# Replacements in a minibinder against a bacterial ferredoxin

The starting design was an 80-residue helical minibinder that lay against its target, a bacterial ferredoxin, mainly through helices 1 and 3. The structures and binding effects described here are purely computational, and none was measured.

Target sequence: MKQHTVIKVWVDTDVCLAHYLCVHEAPRVFEEREGAVSVHIKPEADTQLLRDESENLFWAAAICPVSAIKLKLDTGEVIDGDSEIIKQFIACQRRT

Starting design: QSLDEILALIREAAIDMAFIIRYGDEEAIKRALELIEELAEYKNMPIVRIHMNEIAKVFKKYGYDDIVEEMRRKGLIDIN

Here is the predicted structure of the unmutated complex.
Amino acid sequence: MKQHTVIKVWVDTDVCLAHYLCVHEAPRVFEEREGAVSVHIKPEADTQLLRDESENLFWAAAICPVSAIKLKLDTGEVIDGDSEIIKQFIACQRRT
Amino acid sequence: QSLDEILALIREAAIDMAFIIRYGDEEAIKRALELIEELAEYKNMPIVRIHMNEIAKVFKKYGYDDIVEEMRRKGLIDIN
Repeated sequence: MKQHTVIKVWVDTDVCLAHYLCVHEAPRVFEEREGAVSVHIKPEADTQLLRDESENLFWAAAICPVSAIKLKLDTGEVIDGDSEIIKQFIACQRRT
Repeated sequence: QSLDEILALIREAAIDMAFIIRYGDEEAIKRALELIEELAEYKNMPIVRIHMNEIAKVFKKYGYDDIVEEMRRKGLIDIN
């Protein structure tokens, strides 16, 4: 049973629509800032926090309608909400 | 009806979508359908259609075609 861990996260601010669903899914990582047109990553979101929050980050990437949340995995792969690994993860989670 | 209030309704609908998809929350389905009805009053506003089209894409991606059809019936979305 292997779950990939997230080692890096970023937001494609060119496509983000500021739904703030990622804040809802991973509030320890993402934040809404007053007056901003896109979501921001908290400055305290270090590598250890990202590893601990990997499940929530997968959900944040999955739920973003424009796939603005990008994740780098411990395998070196970069994924987003359109990636097959995200779709497989969600399918496994929802089975129960 | 202010723009801020309409954006708040859109955010509430997005949150209900997340609860439906992640937790299978049936009460969130009822709330989402009520918000869709309320947002239908503003279906001609471009900001409403932009956000509703994106929300519908996520519902469709994860198999909630019935909710997508209700959004379409109310005139809120342009996607199939």

On binder helix 1, Arg11 lay against target Tyr20 and formed a salt bridge with target Glu32. Binder Ala14 touched target Leu21, binder Phe19 met target His24, and binder Met17, Ala18 and Ile21 gathered around target Ile63. Binder Arg22 formed a salt bridge with the target's Glu25, hydrogen-bonded to its Asn56 and rested on its Trp59.

On binder helix 3, His51 hydrogen-bonded to target His19, while Glu54 and Val58 covered the target loop containing Pro65 and Val66. Binder Lys61, Tyr62 and the loop residue Tyr64 reached the target's Ala62, Gly81, Ile90 and Arg94.

Each variant was built on the best design so far, the incumbent, and compared with it. All replacements were in the binder.

## R22N+Y64R

R22N+Y64R, applied to the starting design, yielded a looser predicted binder. The variant had no reliable pose, so its contacts could not be read. Asn lacks the charge that binder Arg22 offered target Glu25, and Arg64 would bring a positive charge near target Arg94. Either could have contributed.

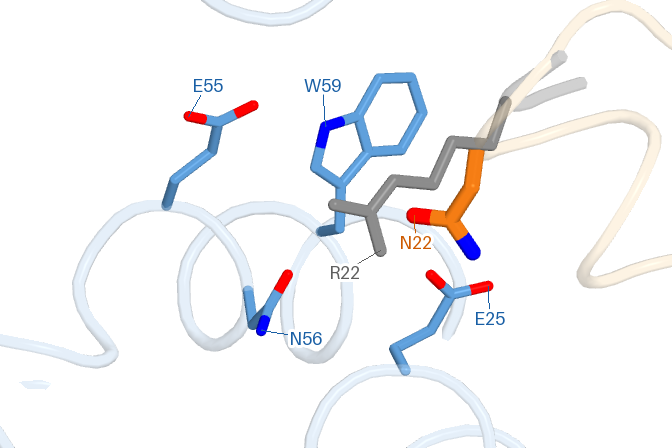
R22N, laid onto the earlier design's pose, near target Glu25, Asn56 and Trp59, with the old side chain gray, the new one orange and target residues blue. Throughout, dashed lines are the polar contacts of just the one model drawn; some don't hold up in repeat predictions, and the text doesn't count them.

## A18N+Y62H

Introducing A18N+Y62H decreased the predicted affinity. Binder Ala18 had sat against target Ile63, and binder Tyr62 had lain on target Ile90 and hydrogen-bonded to the backbone of target Ala62. Both replacements put more polar groups beside nonpolar surface, a plausible cost, although the model could not place this variant with confidence.

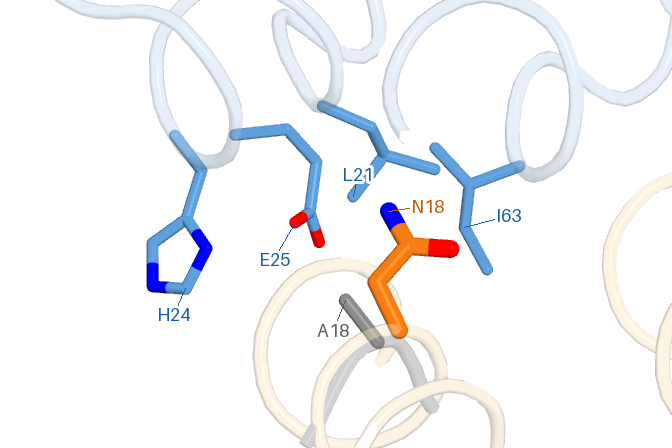
A18N, laid onto the earlier design's pose, near target Leu21, His24, Glu25 and Ile63.

## R11K+A18F

The model suggested that R11K+A18F hindered recognition of the target. Again, no trustworthy pose emerged. Lys keeps the charge of binder Arg11 but lacks its flat guanidinium group, which may have suited target Tyr20 and Glu32. Phe may also have been too large for the space binder Ala18 occupied beside target Ile63.

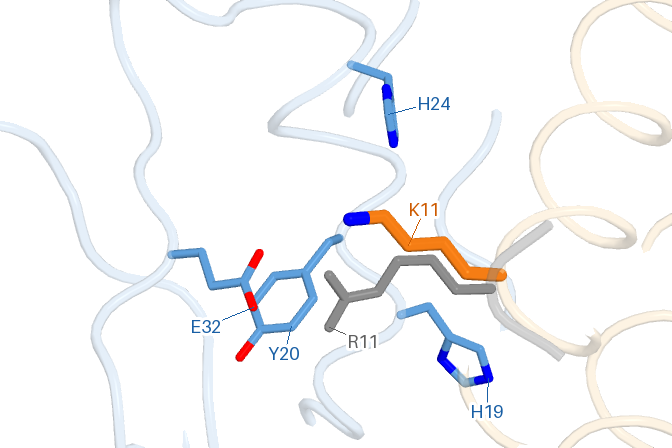
R11K with target His19, Tyr20, His24 and Glu32.

## A18M+H51W

Introduced into the incumbent, A18M+H51W produced a predicted loss in binding. Both replacements added bulk, one beside target Ile63 and the other where binder His51 had hydrogen-bonded to target His19. Crowding was possible, but the pose was too uncertain to show it. The starting design remained the incumbent.

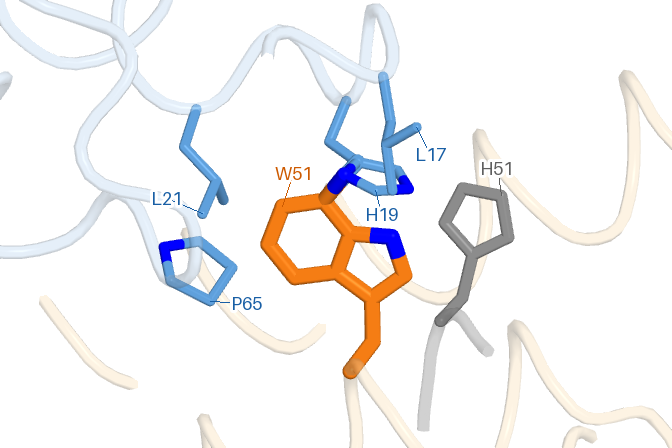
H51W with target Leu17, His19, Leu21 and Pro65.

## F19K

According to the prediction, F19K made the binder better at holding the target. Binder Lys19 rested against target His24, as Phe had, while binder Tyr64 lost its hydrogen bond and packing with target Arg94. These contacts did not explain the gain. Lys may have suited a partly exposed site, offering a hydrocarbon stem for packing and a charged tip for water. F19K was carried forward.

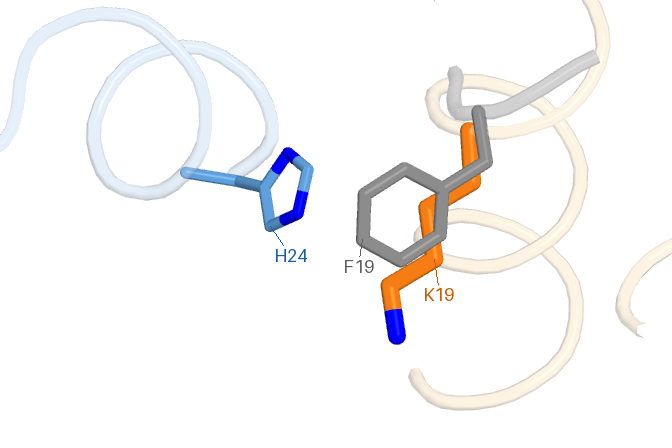
F19K beside target His24.

## A14G+I55F

With A14G+I55F, the modelled interaction was reinforced. Binder Ile55 had made no lasting contact with the target, whereas Phe55 reached target His19 and Pro65. Aromatic rings pack well against histidine and proline, making this an attractive explanation. Binder Gly14 only grazed target Leu21, which Ala had contacted, but may have allowed a closer approach. Neither replacement was tested alone, and both entered the incumbent.

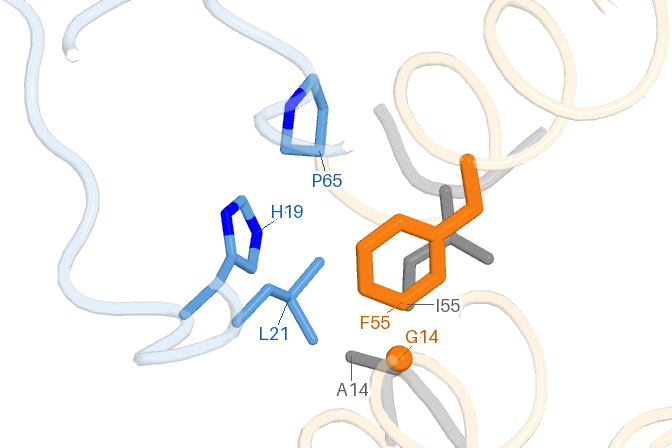
I55F and A14G with target His19, Leu21 and Pro65.

## H51D+E54L

H51D+E54L, applied to this incumbent, yielded a much tighter predicted binder. Binder Asp51 kept the hydrogen bond to target His19 but gave up the packing that His51 had by then made on the target's Leu17 and His19. Binder Glu54 had been touching only target Val66, whereas Leu54 covered Pro65 as well.

Exchanging a carboxylate for a hydrocarbon plausibly suited that nonpolar patch, and Asp is a compact hydrogen-bond acceptor for a histidine. The share due to each was unknown, and both were carried forward.

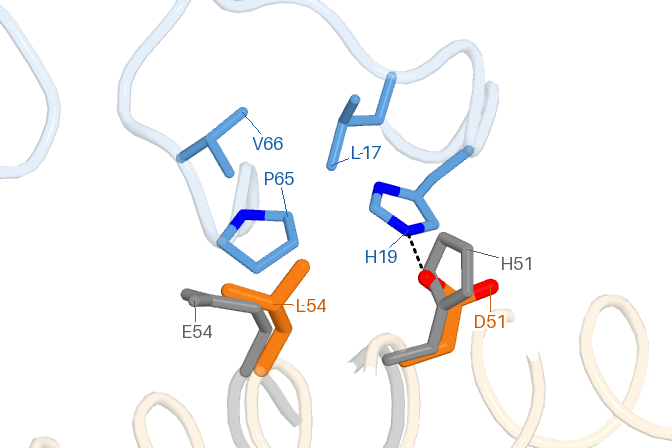
E54L and H51D with target Leu17, His19, Pro65 and Val66.

## Y62I+Y64W

Introducing Y62I+Y64W decreased the computed affinity. Binder Ile62 still touched target Ile90 and kept a backbone hydrogen bond to target Arg94. It lost the tyrosine's packing on target Ala62 and, having no hydroxyl, the bond to that residue's backbone. Binder Trp64 only brushed target Arg94, like Tyr before it. New contacts from binder Val58 to target Ile63 and from binder Lys61 to the target's Ala62 backbone apparently did not compensate, and the pair was dropped.

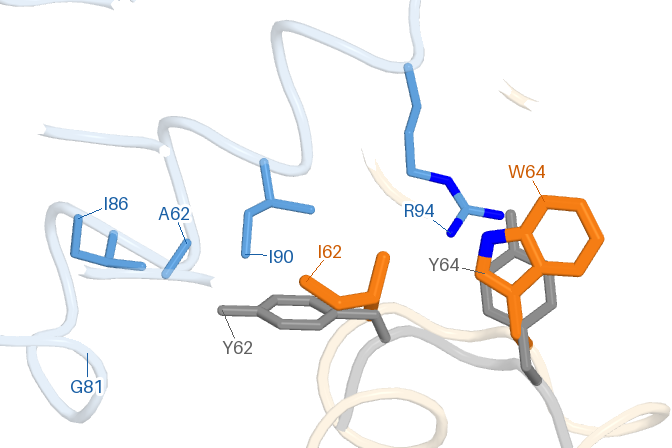
Y62I and Y64W with target Ala62, Gly81, Ile86, Ile90 and Arg94.

## K57E

The model suggested that K57E had little effect on recognition of the target. Binder Lys57 had only skimmed target Pro65, and Glu57 made no persistent contact. Tolerance of a charge reversal fitted a position at the rim of the interface. The incumbent kept Lys57.

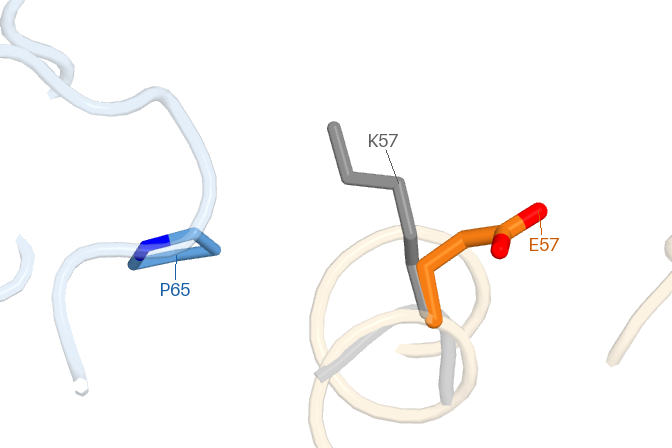
K57E near target Pro65.

## K19F+K57R

Introduced into the incumbent, K19F+K57R produced a large predicted loss in binding. The restored binder Phe19 no longer held the contact with target His24, and binder Arg57 lost the marginal touch that Lys had made on target Pro65. The earlier single replacements at these positions pointed to position 19 as the likelier cause, although Arg57 was never tested alone.

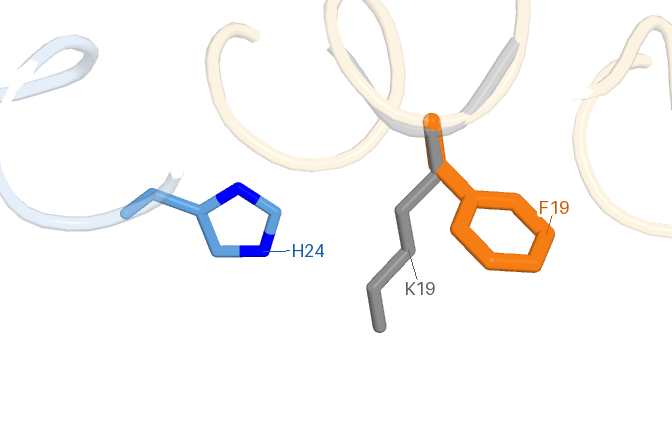
K19F near target His24.

## L54D

According to the prediction, L54D made the binder much worse at holding the target. Binder Asp54 still met target Pro65 and now touched target His19, but it lost the contact Leu had made with target Val66. A short, charged side chain probably covered this nonpolar patch poorly and was costly to withdraw from water. Leu54 stayed.

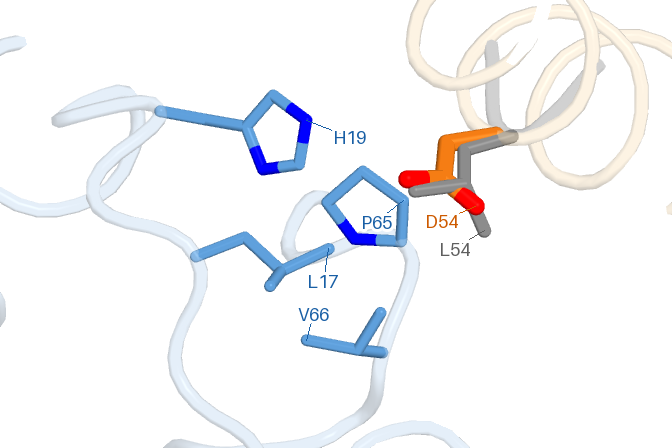
L54D with target Leu17, His19, Pro65 and Val66.

## L54M

With L54M, the modelled interaction was undermined, though less severely than with Asp. Binder Met54 preserved the packing on target Pro65 and Val66 and extended to target Leu17, so a wider footprint did not guarantee a better result. Branched Leu may have fitted more snugly, or lost less freedom on binding than flexible Met. Leu54 was again retained.

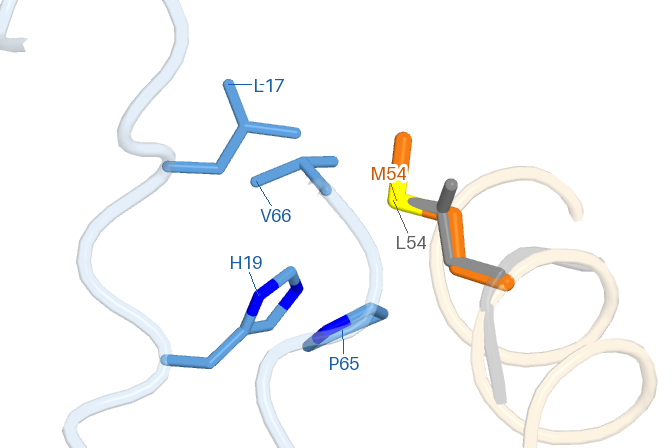
L54M with target Leu17, His19, Pro65 and Val66.

## R73K

R73K yielded a binder predicted to be about equivalent to the incumbent. Position 73 lay on binder helix 4, where neither Arg nor Lys engaged the target consistently. Little would be expected from a charge-preserving replacement away from the interface, and it was not adopted.

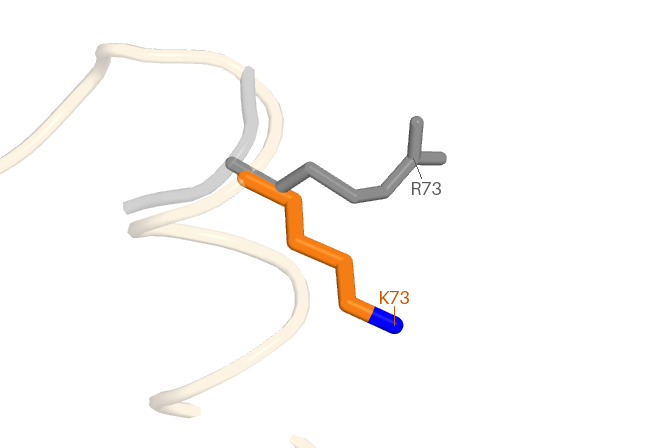
R73K, with no target residue close enough to be drawn.

## F55D+V58I

Introducing F55D+V58I greatly decreased the predicted affinity. Binder Asp55 made none of the contacts that Phe had made with target His19 and Pro65. Binder Ile58 stayed on target Pro65, as Val had, while binder Tyr62 lost its packing on target Ala62. Removing the ring was the more obvious suspect, but the extra bulk at position 58 could also have shifted the helix. Neither replacement was kept.

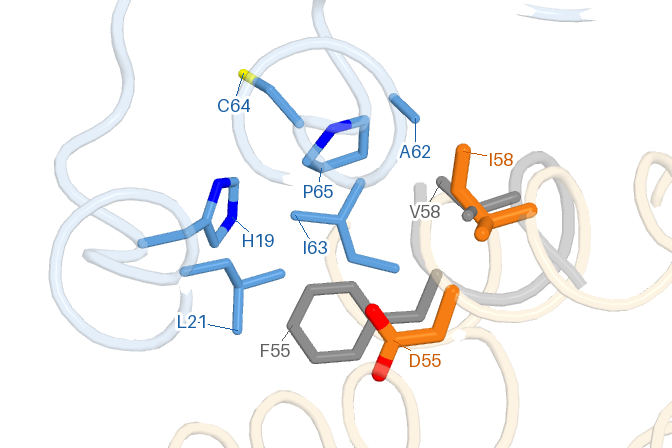
V58I and F55D with target His19, Leu21, Ala62, Ile63 and Pro65.

## R22H

The model suggested that R22H hindered recognition of the target. Binder His22 still touched target Trp59 and hydrogen-bonded to target Glu25, but the salt bridge and the bond to target Asn56 were gone. Binder Met17, Lys19 and Tyr62 also lost their packing on target Ile63, His24 and Ala62, respectively. Shorter and mostly neutral, His probably could not anchor this region as Arg did.

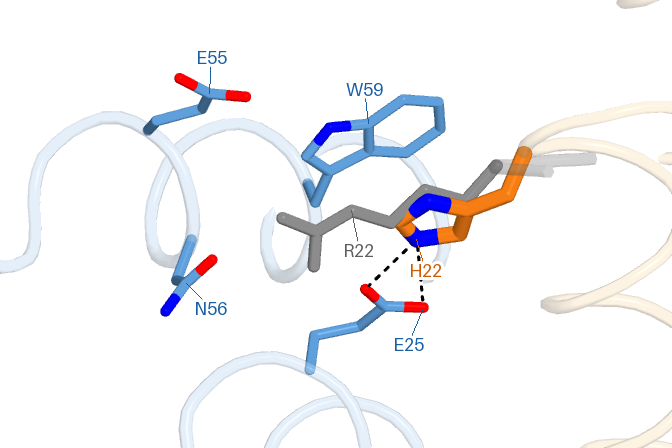
R22H with target Glu25, Glu55, Asn56 and Trp59.

## R11M+F55W

Introduced into the incumbent, R11M+F55W produced a large predicted loss in binding. Binder Met11 touched target His19, giving up the packing on target Tyr20 and the salt bridge to target Glu32. Binder Trp55 kept the contacts of Phe and added target Leu21, but binder Met17 and Lys19 came away from target Ile63 and His24. The lost charge, a larger ring displacing helix 1, or both could have been responsible.

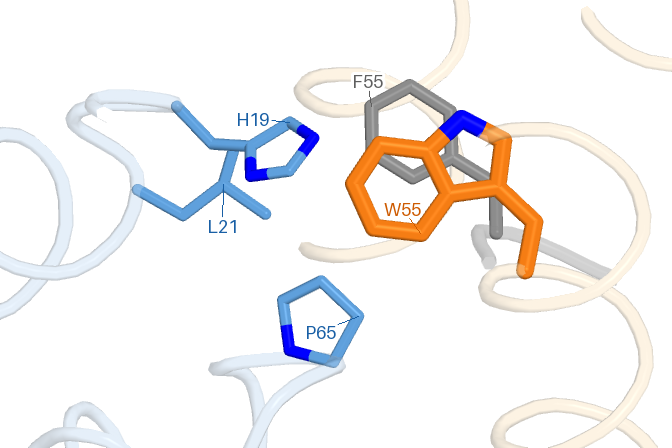
F55W with target His19, Leu21 and Pro65.

## R22N

According to the prediction, R22N on its own made the binder much worse at holding the target. Binder Asn22 hydrogen-bonded to the target's Glu25 and Trp59 backbone and still lay against Trp59. It lacked the salt bridge and the bond to target Asn56, and binder Lys19 lost contact with target His24. As with His, neutral hydrogen bonds appeared to be a poor substitute for a long, positively charged side chain. Arg22 stayed.

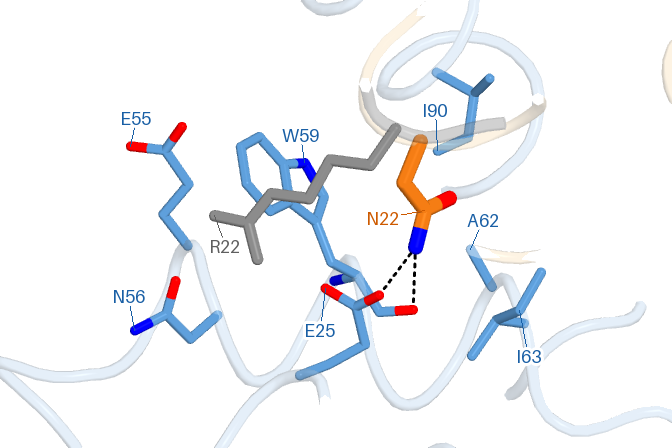
R22N with target Glu25, Asn56, Trp59, Ala62 and Ile63.

## G14A+I21L

With G14A+I21L, the modelled interaction was severely undermined. Binder Ala14 regained its packing on target Leu21, and binder Leu21 met target Ile63 as Ile had, while binder Lys19 lost contact with target His24. These modest changes did not readily explain so large a loss. Helix 1 may have been sensitive to small differences in shape, but the responsible replacement was not identified.

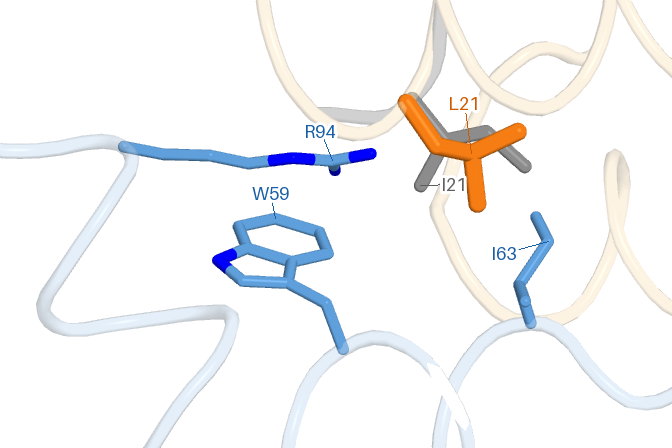
I21L with target Trp59, Ile63 and Arg94.

## The resulting design

The best design overall carried A14G+F19K+H51D+E54L+I55F. It was predicted to bind far better than the starting design, and its interface was modelled with confidence. Binder Ile15 joined Lys19 against target His24, while binder Tyr64 no longer contributed a firm contact.

Final design: QSLDEILALIREAGIDMAKIIRYGDEEAIKRALELIEELAEYKNMPIVRIDMNLFAKVFKKYGYDDIVEEMRRKGLIDIN

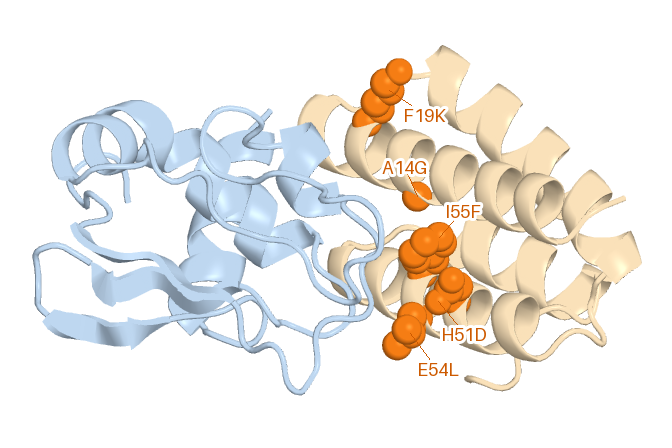
The whole final complex, with the target pale blue, the binder pale orange and the side chains that differ from the start as orange spheres.

## What this target wants from a binder

On binder helix 3, the predictions favored nonpolar cover for target Pro65 and Val66, with Leu at position 54 preferred to Met and strongly preferred to Asp. The best design completed this patch with Phe55 and Val58, bonded to target His19 through Asp51, and used the ring and hydroxyl of Tyr62 against target Ile90 and Ala62.

On binder helix 1, the predictions favored Arg22 for target Glu25, Asn56 and Trp59, and Lys over Phe at position 19 beside target His24. Evidence from paired replacements, and therefore less certain, supported keeping Arg11 for target Glu32 and Tyr20, Gly14 opposite target Leu21, and small Ala18 with Ile21 against target Ile63.

The predictions argued against placing acidic side chains over the target's Pro65 patch, replacing binder Arg22 with shorter neutral residues, or adding bulk merely to touch more of the target. Binder positions 57 and 73 tolerated the single replacements tried but offered no predicted gain.